Scientist: A lone tyrosine sits among glutamates and methionines at this site on our target, a YCII-related domain-containing protein.

The target sequence is: MEYMILIYADEARYEAMEEGQMASLMAEFAGYTQALEAAGVLRGGGELAPVGSATSVRVRNGKPVVTDGPFAETKEQLGGYYLLACANLDEALVWAGRCPVASLGTIEVRPVTA

The starting nanobody, numbered sequentially along its chain, is: DVQLVESGGGSVQAGGSLRLSCAASGKTSGIFRMGWFRQAPGKEREGVAAGRVKSGKTYYADSVKGRFTVSLDNAENTVYLQMNSLKPEDTALYYCAASLGKLSGPLDPNGYNYWGQGTQVTVSS

Predicted structure:
Amino acid sequence: MEYMILIYADEARYEAMEEGQMASLMAEFAGYTQALEAAGVLRGGGELAPVGSATSVRVRNGKPVVTDGPFAETKEQLGGYYLLACANLDEALVWAGRCPVASLGTIEVRPVTA
Amino acid sequence: DVQLVESGGGSVQAGGSLRLSCAASGKTSGIFRMGWFRQAPGKEREGVAAGRVKSGKTYYADSVKGRFTVSLDNAENTVYLQMNSLKPEDTALYYCAASLGKLSGPLDPNGYNYWGQGTQVTVSS
């Protein structure tokens, strides 16, 4: 089954990082991605721009409503994702716990049904 | 989209000063970092100075530390490069750039998403 690994963190933590800390985090993600590839479970992934770059769209009364920013304000913001093909949820949770951001923020694991 | 327009380039004698400006327009709210890059003829584009939009943290190439200062004016969506004690080796086409990415190095041109057309700086001996 495919699982989304949704990576949430407070963007203020990244803003506070010195460049050495950010470089170490980038290297950890590179190693994590290589491990996912080597295990044959990786199907996709990406870093998302900060929430200030988001645009929200909805349609009301047949009219598009387009607003800057995310549709909800949150304490931790979605900053990246992976798409994994795992045998079961337990396998997906093992990989989620290994994500570099798991100790800084929150990793949401959600099955893909379609 | 983000549009970047540089100004302030020109010719100056060695030891002189110039101030570059870069005005950003469009969807600027997602910009994490703004930076200055330069490219001399026959050379690759190199990072010069950069600043984080929110915190104001700044970064400099070793070759310009103590001589150049990057600053940001968020109310004007403008980044500046104050260049002092200019040397002939500073002669280049100077580009303003903006990055949405957090994990790229501050002076890595591959981490920048939007680019200006450049402004020429020429330093004569």

Colleague: That is the target's Tyr14, on a helix. All the structures and binding effects we discuss come from computation, with nothing measured.

Scientist: In the binder's CDR3, Gly101 only grazes the target's Glu47. Should G101R be considered a downgrade?

Colleague: No, it is a large predicted upgrade, and it becomes the parent sequence. Arg101 forms a salt bridge with Glu47, probably by supplying the reach and positive charge that glycine lacks.

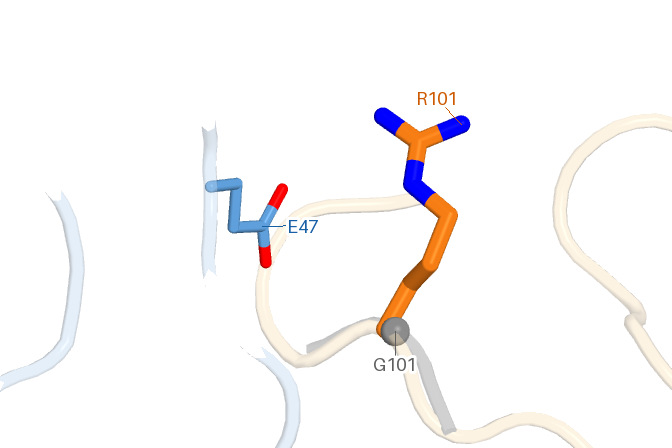
G101R beside target Glu47, with the old side chain gray, the new one orange and target residues blue. Dashes in these pictures mark polar contacts in a single prediction; the text follows the consensus of the predictions, so the two can differ.

Scientist: Binder Asn would replace Ser29, which hydrogen-bonds to the target's Gly52 backbone from CDR1, and Leu would replace Gly105, which skims Met26. Does the S29N, G105L mutant bind more tightly?

Colleague: Yes, it is predicted to, and both changes carry forward. Asn29 rests on Gly52 without the hydrogen bond, while Leu105 lies against the target's Ala23 and Met26. Covering that greasy helix surface may help, though neither change is tested alone.

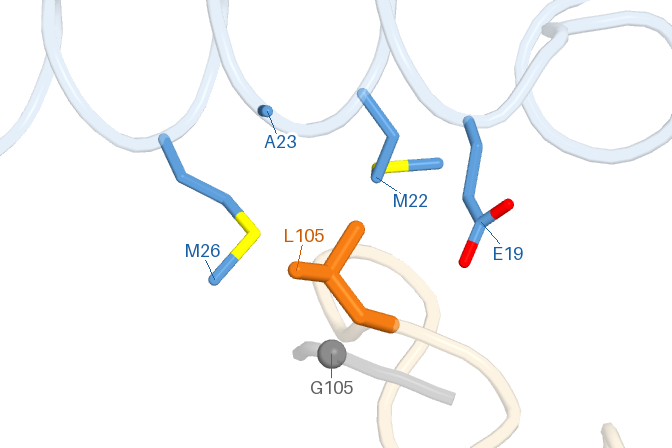
G105L with target Glu19, Met22, Ala23 and Met26.

Scientist: Binder Gly30 lightly brushes the target's Pro50, Gly52 and Ser53, and Arg101 pairs with Glu47. Would G30S with R101G help or hurt?

Colleague: Hurt badly, by prediction, so the parent sequence stays. Ser30 leans on Ser53, but the Glu47 salt bridge disappears. That loss fits the earlier gain from arginine, although Ser30 may contribute.

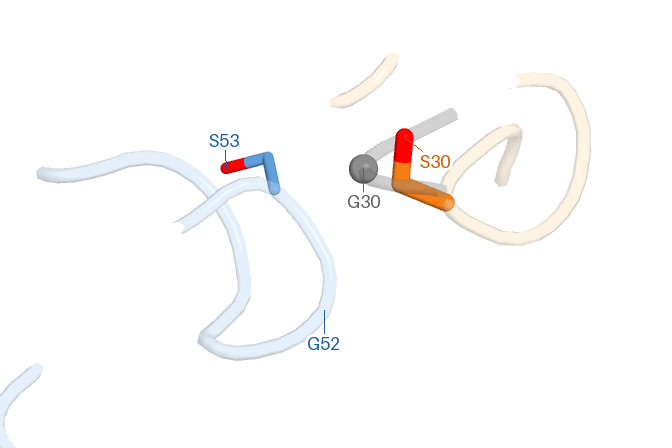
G30S with target Gly52 and Ser53.

Scientist: Binder Leu103 nestles against the target's Tyr14, Met22, Leu25, Phe29 and Glu47. If I drop L103N from the panel, do I miss a better binder?

Colleague: No, drop it; predicted binding declines. Asn103 keeps only a backbone hydrogen bond to Glu47. A small polar amide seems a poor fit for this hydrophobic patch.

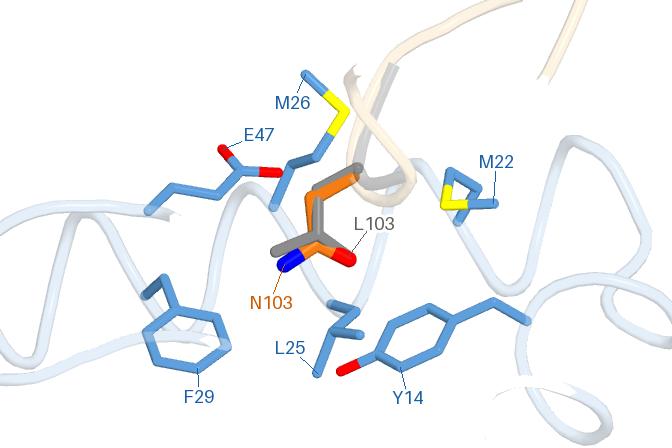
L103N with target Tyr14, Met22, Leu25, Met26, Phe29 and Glu47.

Scientist: Phe32, in the binder's CDR1, rests on the target's Glu15. Is F32Y a downgrade?

Colleague: No, essentially a lateral move in the predictions, so Phe32 stays. Tyr32 hydrogen-bonds to Glu15 and touches Pro50, but binder Lys27 and Asn29 lose contacts, perhaps canceling the gain.

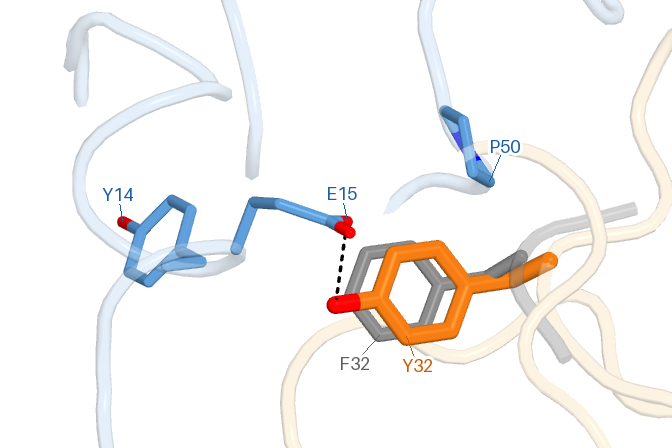
F32Y with target Tyr14, Glu15 and Pro50.

Scientist: Binder Lys102 lies against the target's Glu11, Tyr14 and Pro50, and hydrogen-bonds to Glu47 and Leu48. Does K102F bind more tightly?

Colleague: Yes, far more tightly in the model, and it joins the parent sequence. Phe102 loses the hydrogen bonds but fits against Glu11, Tyr14, Glu15 and Pro50. A flat ring probably suits the tyrosine and proline surfaces better than flexible lysine. Binder Arg33, Arg52 and Lys57 also gain salt bridges to the target's Glu19.

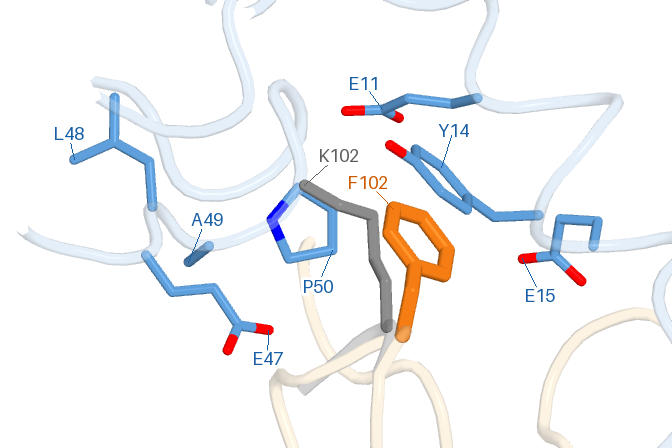
K102F with target Glu11, Tyr14, Glu15, Glu47, Leu48 and Pro50.

Scientist: Tyr59, in the binder's CDR2, hydrogen-bonds to and rests on Glu19, while Leu103 covers the target's Tyr14, Leu25 and Phe29. Would Y59R with L103E help or hurt?

Colleague: They are expected to hurt greatly, and neither is kept. Arg59 hardly reaches Glu19. Glu103 trades leucine's contacts for Met26 and brings a negative charge near Glu47. Repulsion and lost packing are both plausible causes, but the blame can't be divided.

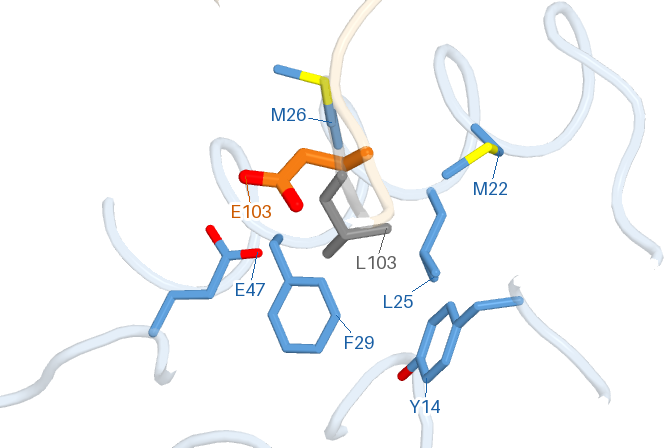
L103E with target Tyr14, Met22, Leu25, Met26, Phe29 and Glu47.

Scientist: Binder Arg101 holds Glu47, and Phe102 sits by the target's Tyr14 and Pro50. Would skipping the R101G, F102R mutant cost me a better binder?

Colleague: No, skip it; computed binding falls sharply. Arg102 forms a salt bridge with the target's Glu11 and hydrogen-bonds to Glu47, Leu48 and Gly79. These apparently cannot make up for losing the Arg101 bridge and the aromatic ring together.

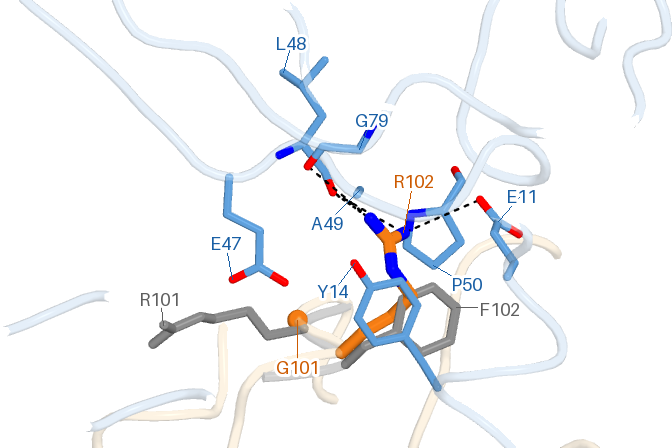
F102R and R101G with target Glu11, Tyr14, Glu47, Leu48, Pro50 and Gly79.

Scientist: Binder Phe102 also touches the target's Glu11 and Glu15. Should F102Y count as a downgrade?

Colleague: No, it is predicted to be about level, and we keep phenylalanine. Tyr102 preserves the packing and adds a hydrogen bond to Glu11, which may merely replace bonds to water.

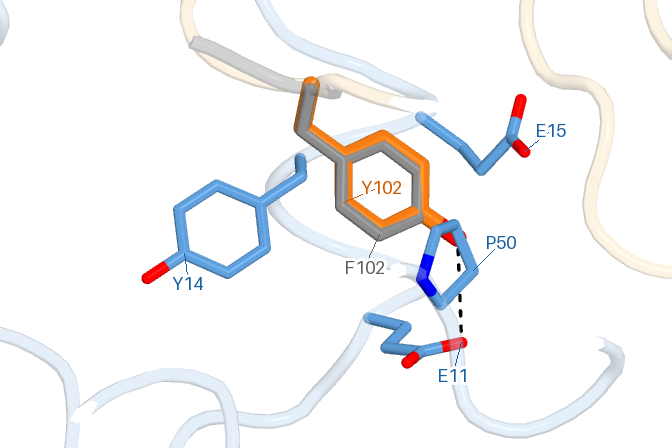
F102Y with target Glu11, Tyr14, Glu15 and Pro50.

Scientist: With Phe102 starting from those same contacts, does F102W bind more tightly?

Colleague: No, modelled binding is essentially unchanged, as is the parent sequence. Trp102 touches the same target residues, suggesting that a phenyl ring already covers the useful surface.

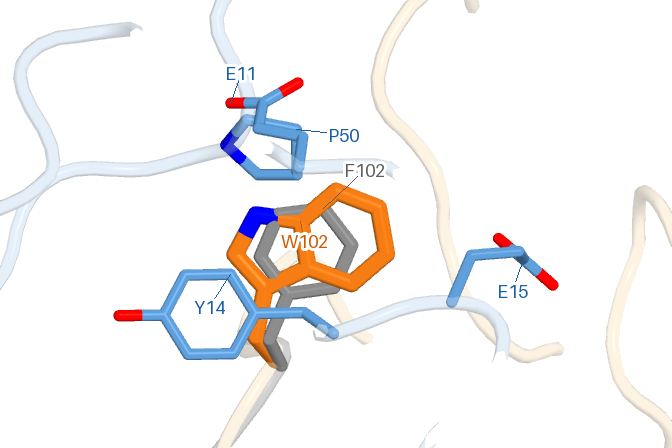
F102W with target Glu11, Tyr14, Glu15 and Pro50.

Scientist: Binder Leu103 meets the target's Tyr14, Leu25 and Phe29, and Leu105 meets Ala23 and Met26. Would L103Y with L105F help or hurt?

Colleague: Hurt, according to the predictions, so both leucines remain. Tyr103 hydrogen-bonds to Tyr14 and spreads onto Met22, Met26 and Glu47, while Phe105 keeps leucine's partners. Binder Lys57 loses its bridge to Glu19. Crowding or a poorly placed hydroxyl might be responsible, but the contacts don't settle it.

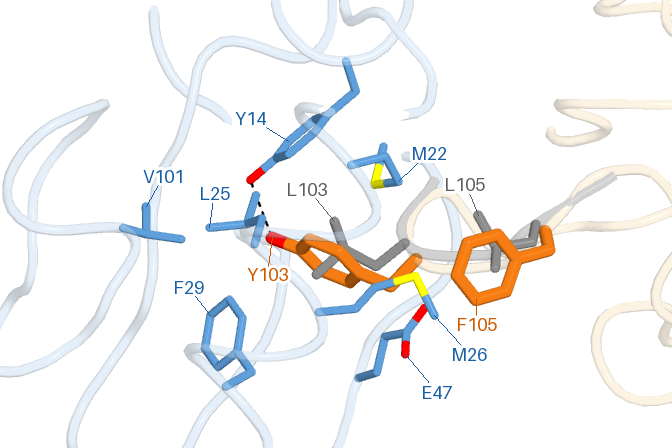
L103Y and L105F with target Tyr14, Met22, Leu25, Met26, Phe29 and Glu47.

Scientist: Leu100, in the binder's CDR3, touches the target's Ala49. I'm tempted to leave out L100M. Would I miss an improvement?

Colleague: No, it is predicted to bind about the same, so leave it out. Met100 also reaches Ser53, but binder Lys27 loses its hydrogen bond to the target's Ala54 backbone, possibly an even trade.

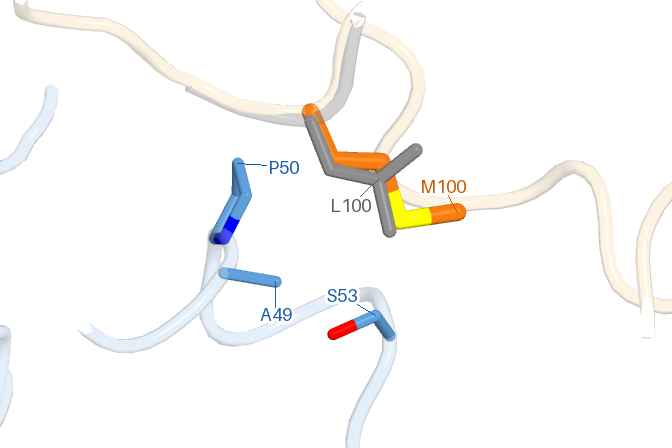
L100M with target Ala49, Pro50 and Ser53.

Scientist: Back at binder Leu103, against the target's Tyr14, Leu25 and Phe29, is L103F alone a downgrade?

Colleague: No, a sideways step by prediction, and leucine stays. Phe103 adds Met22, Met26 and Glu47 as partners. The patch evidently has room for a ring, but leucine seems to supply enough hydrophobic cover.

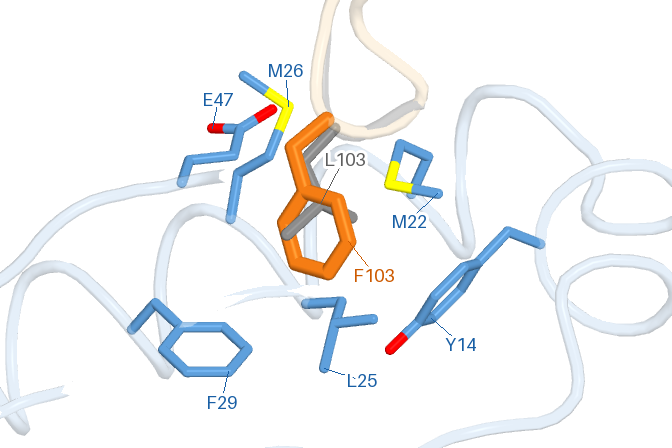
L103F with target Tyr14, Met22, Leu25, Met26, Phe29 and Glu47.

Scientist: Binder Ser104 makes only glancing contact with the target's Met22 and Met26. Does S104M tighten binding?

Colleague: No, predicted binding is weaker, so serine remains. Met104 merely grazes those residues and Glu19, and binder Lys57 loses its Glu19 bridge. The longer side chain may disturb the fit without gaining any real packing.

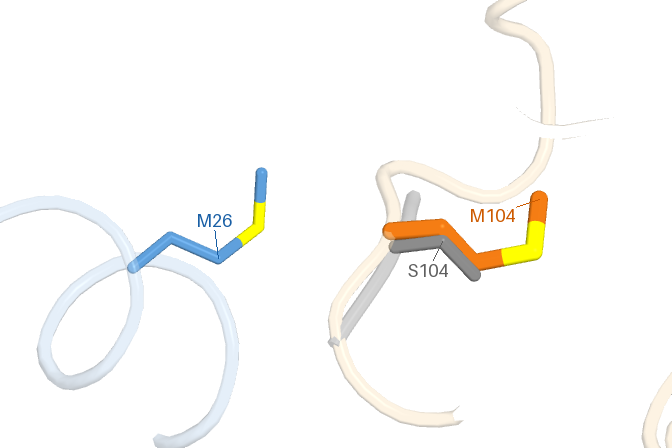
S104M with target Met26.

Scientist: In CDR1, binder Asn29 rests on the target's Gly52, and Arg33 pairs with Glu19. Would N29A with R33A help or hurt?

Colleague: The prediction is that they hurt severely, so neither carries forward. Ala29 still touches Gly52, but Ala33 has no lasting target contact, and binder Arg52 and Lys57 lose their Glu19 bridges too. Collapse of that charged cluster is the likely cause, though R33A isn't tested alone.

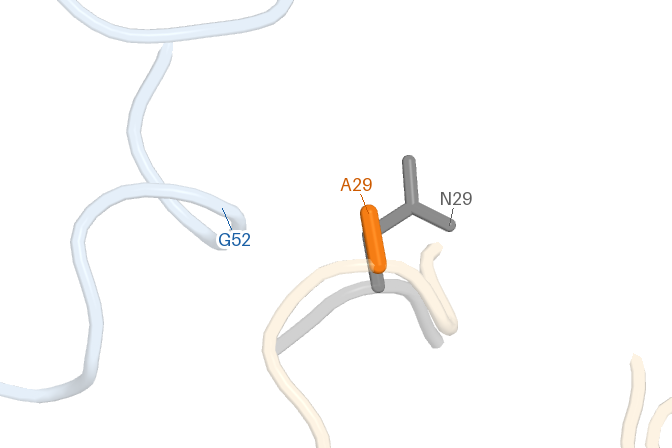
N29A with target Gly52.

Scientist: Binder Leu100 still sits on the target's Ala49. Would dropping L100F mean missing a better binder?

Colleague: No, expected binding is about the same, and we retain leucine. Phe100 adds Pro50 and Ser53, but binder Lys27 again lets go of Ala54. As with methionine, the gain and loss may balance.

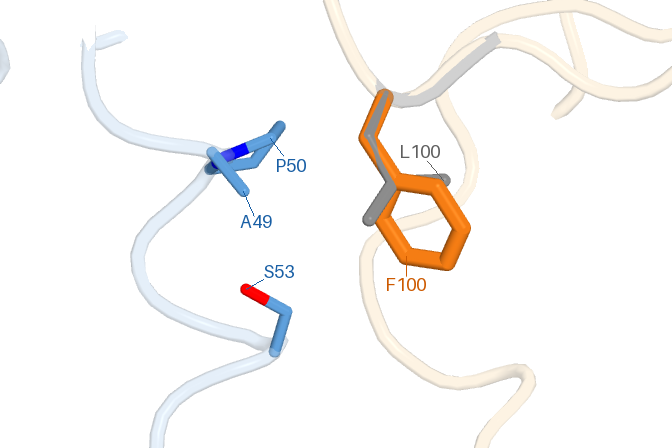
L100F with target Ala49, Pro50 and Ser53.

Scientist: Which design comes out best overall?

Colleague: The one carrying S29N, G101R, K102F and G105L. It is predicted to bind far better than the starting nanobody, and its modelled interface is confident.

Its sequence is: DVQLVESGGGSVQAGGSLRLSCAASGKTNGIFRMGWFRQAPGKEREGVAAGRVKSGKTYYADSVKGRFTVSLDNAENTVYLQMNSLKPEDTALYYCAASLRFLSLPLDPNGYNYWGQGTQVTVSS

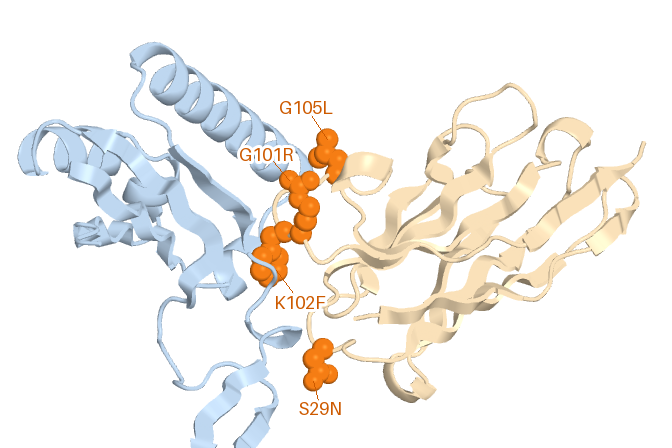
The whole final complex, with the target pale blue, the binder pale orange and side chains that differ from the start as orange spheres.

Scientist: So what does this target want from a binder?

Colleague: The predictions favor a CDR3 that combines charge with hydrophobic packing. That means arginine at binder position 101 for the target's Glu47, an aromatic ring at 102 against Tyr14 and Pro50, and leucine or phenylalanine at 103 over Leu25 and Phe29. Leucine at 105, on Ala23 and Met26, probably contributes too.

They also favor keeping binder Arg33, Arg52, Lys57 and Tyr59 around the target's Glu19, although that evidence comes from paired changes. Binder Lys27 holds the target's Ala54, Thr55 and Asp68 in the model, but its importance is untested.

They argue against removing the positive charges at binder positions 33 and 101, putting a small polar or acidic residue at 103, using methionine at 104, or combining tyrosine at 103 with phenylalanine at 105. Extra bulk at 100 or 102, and extra hydroxyls at 32 or 102, bring no clear predicted gain.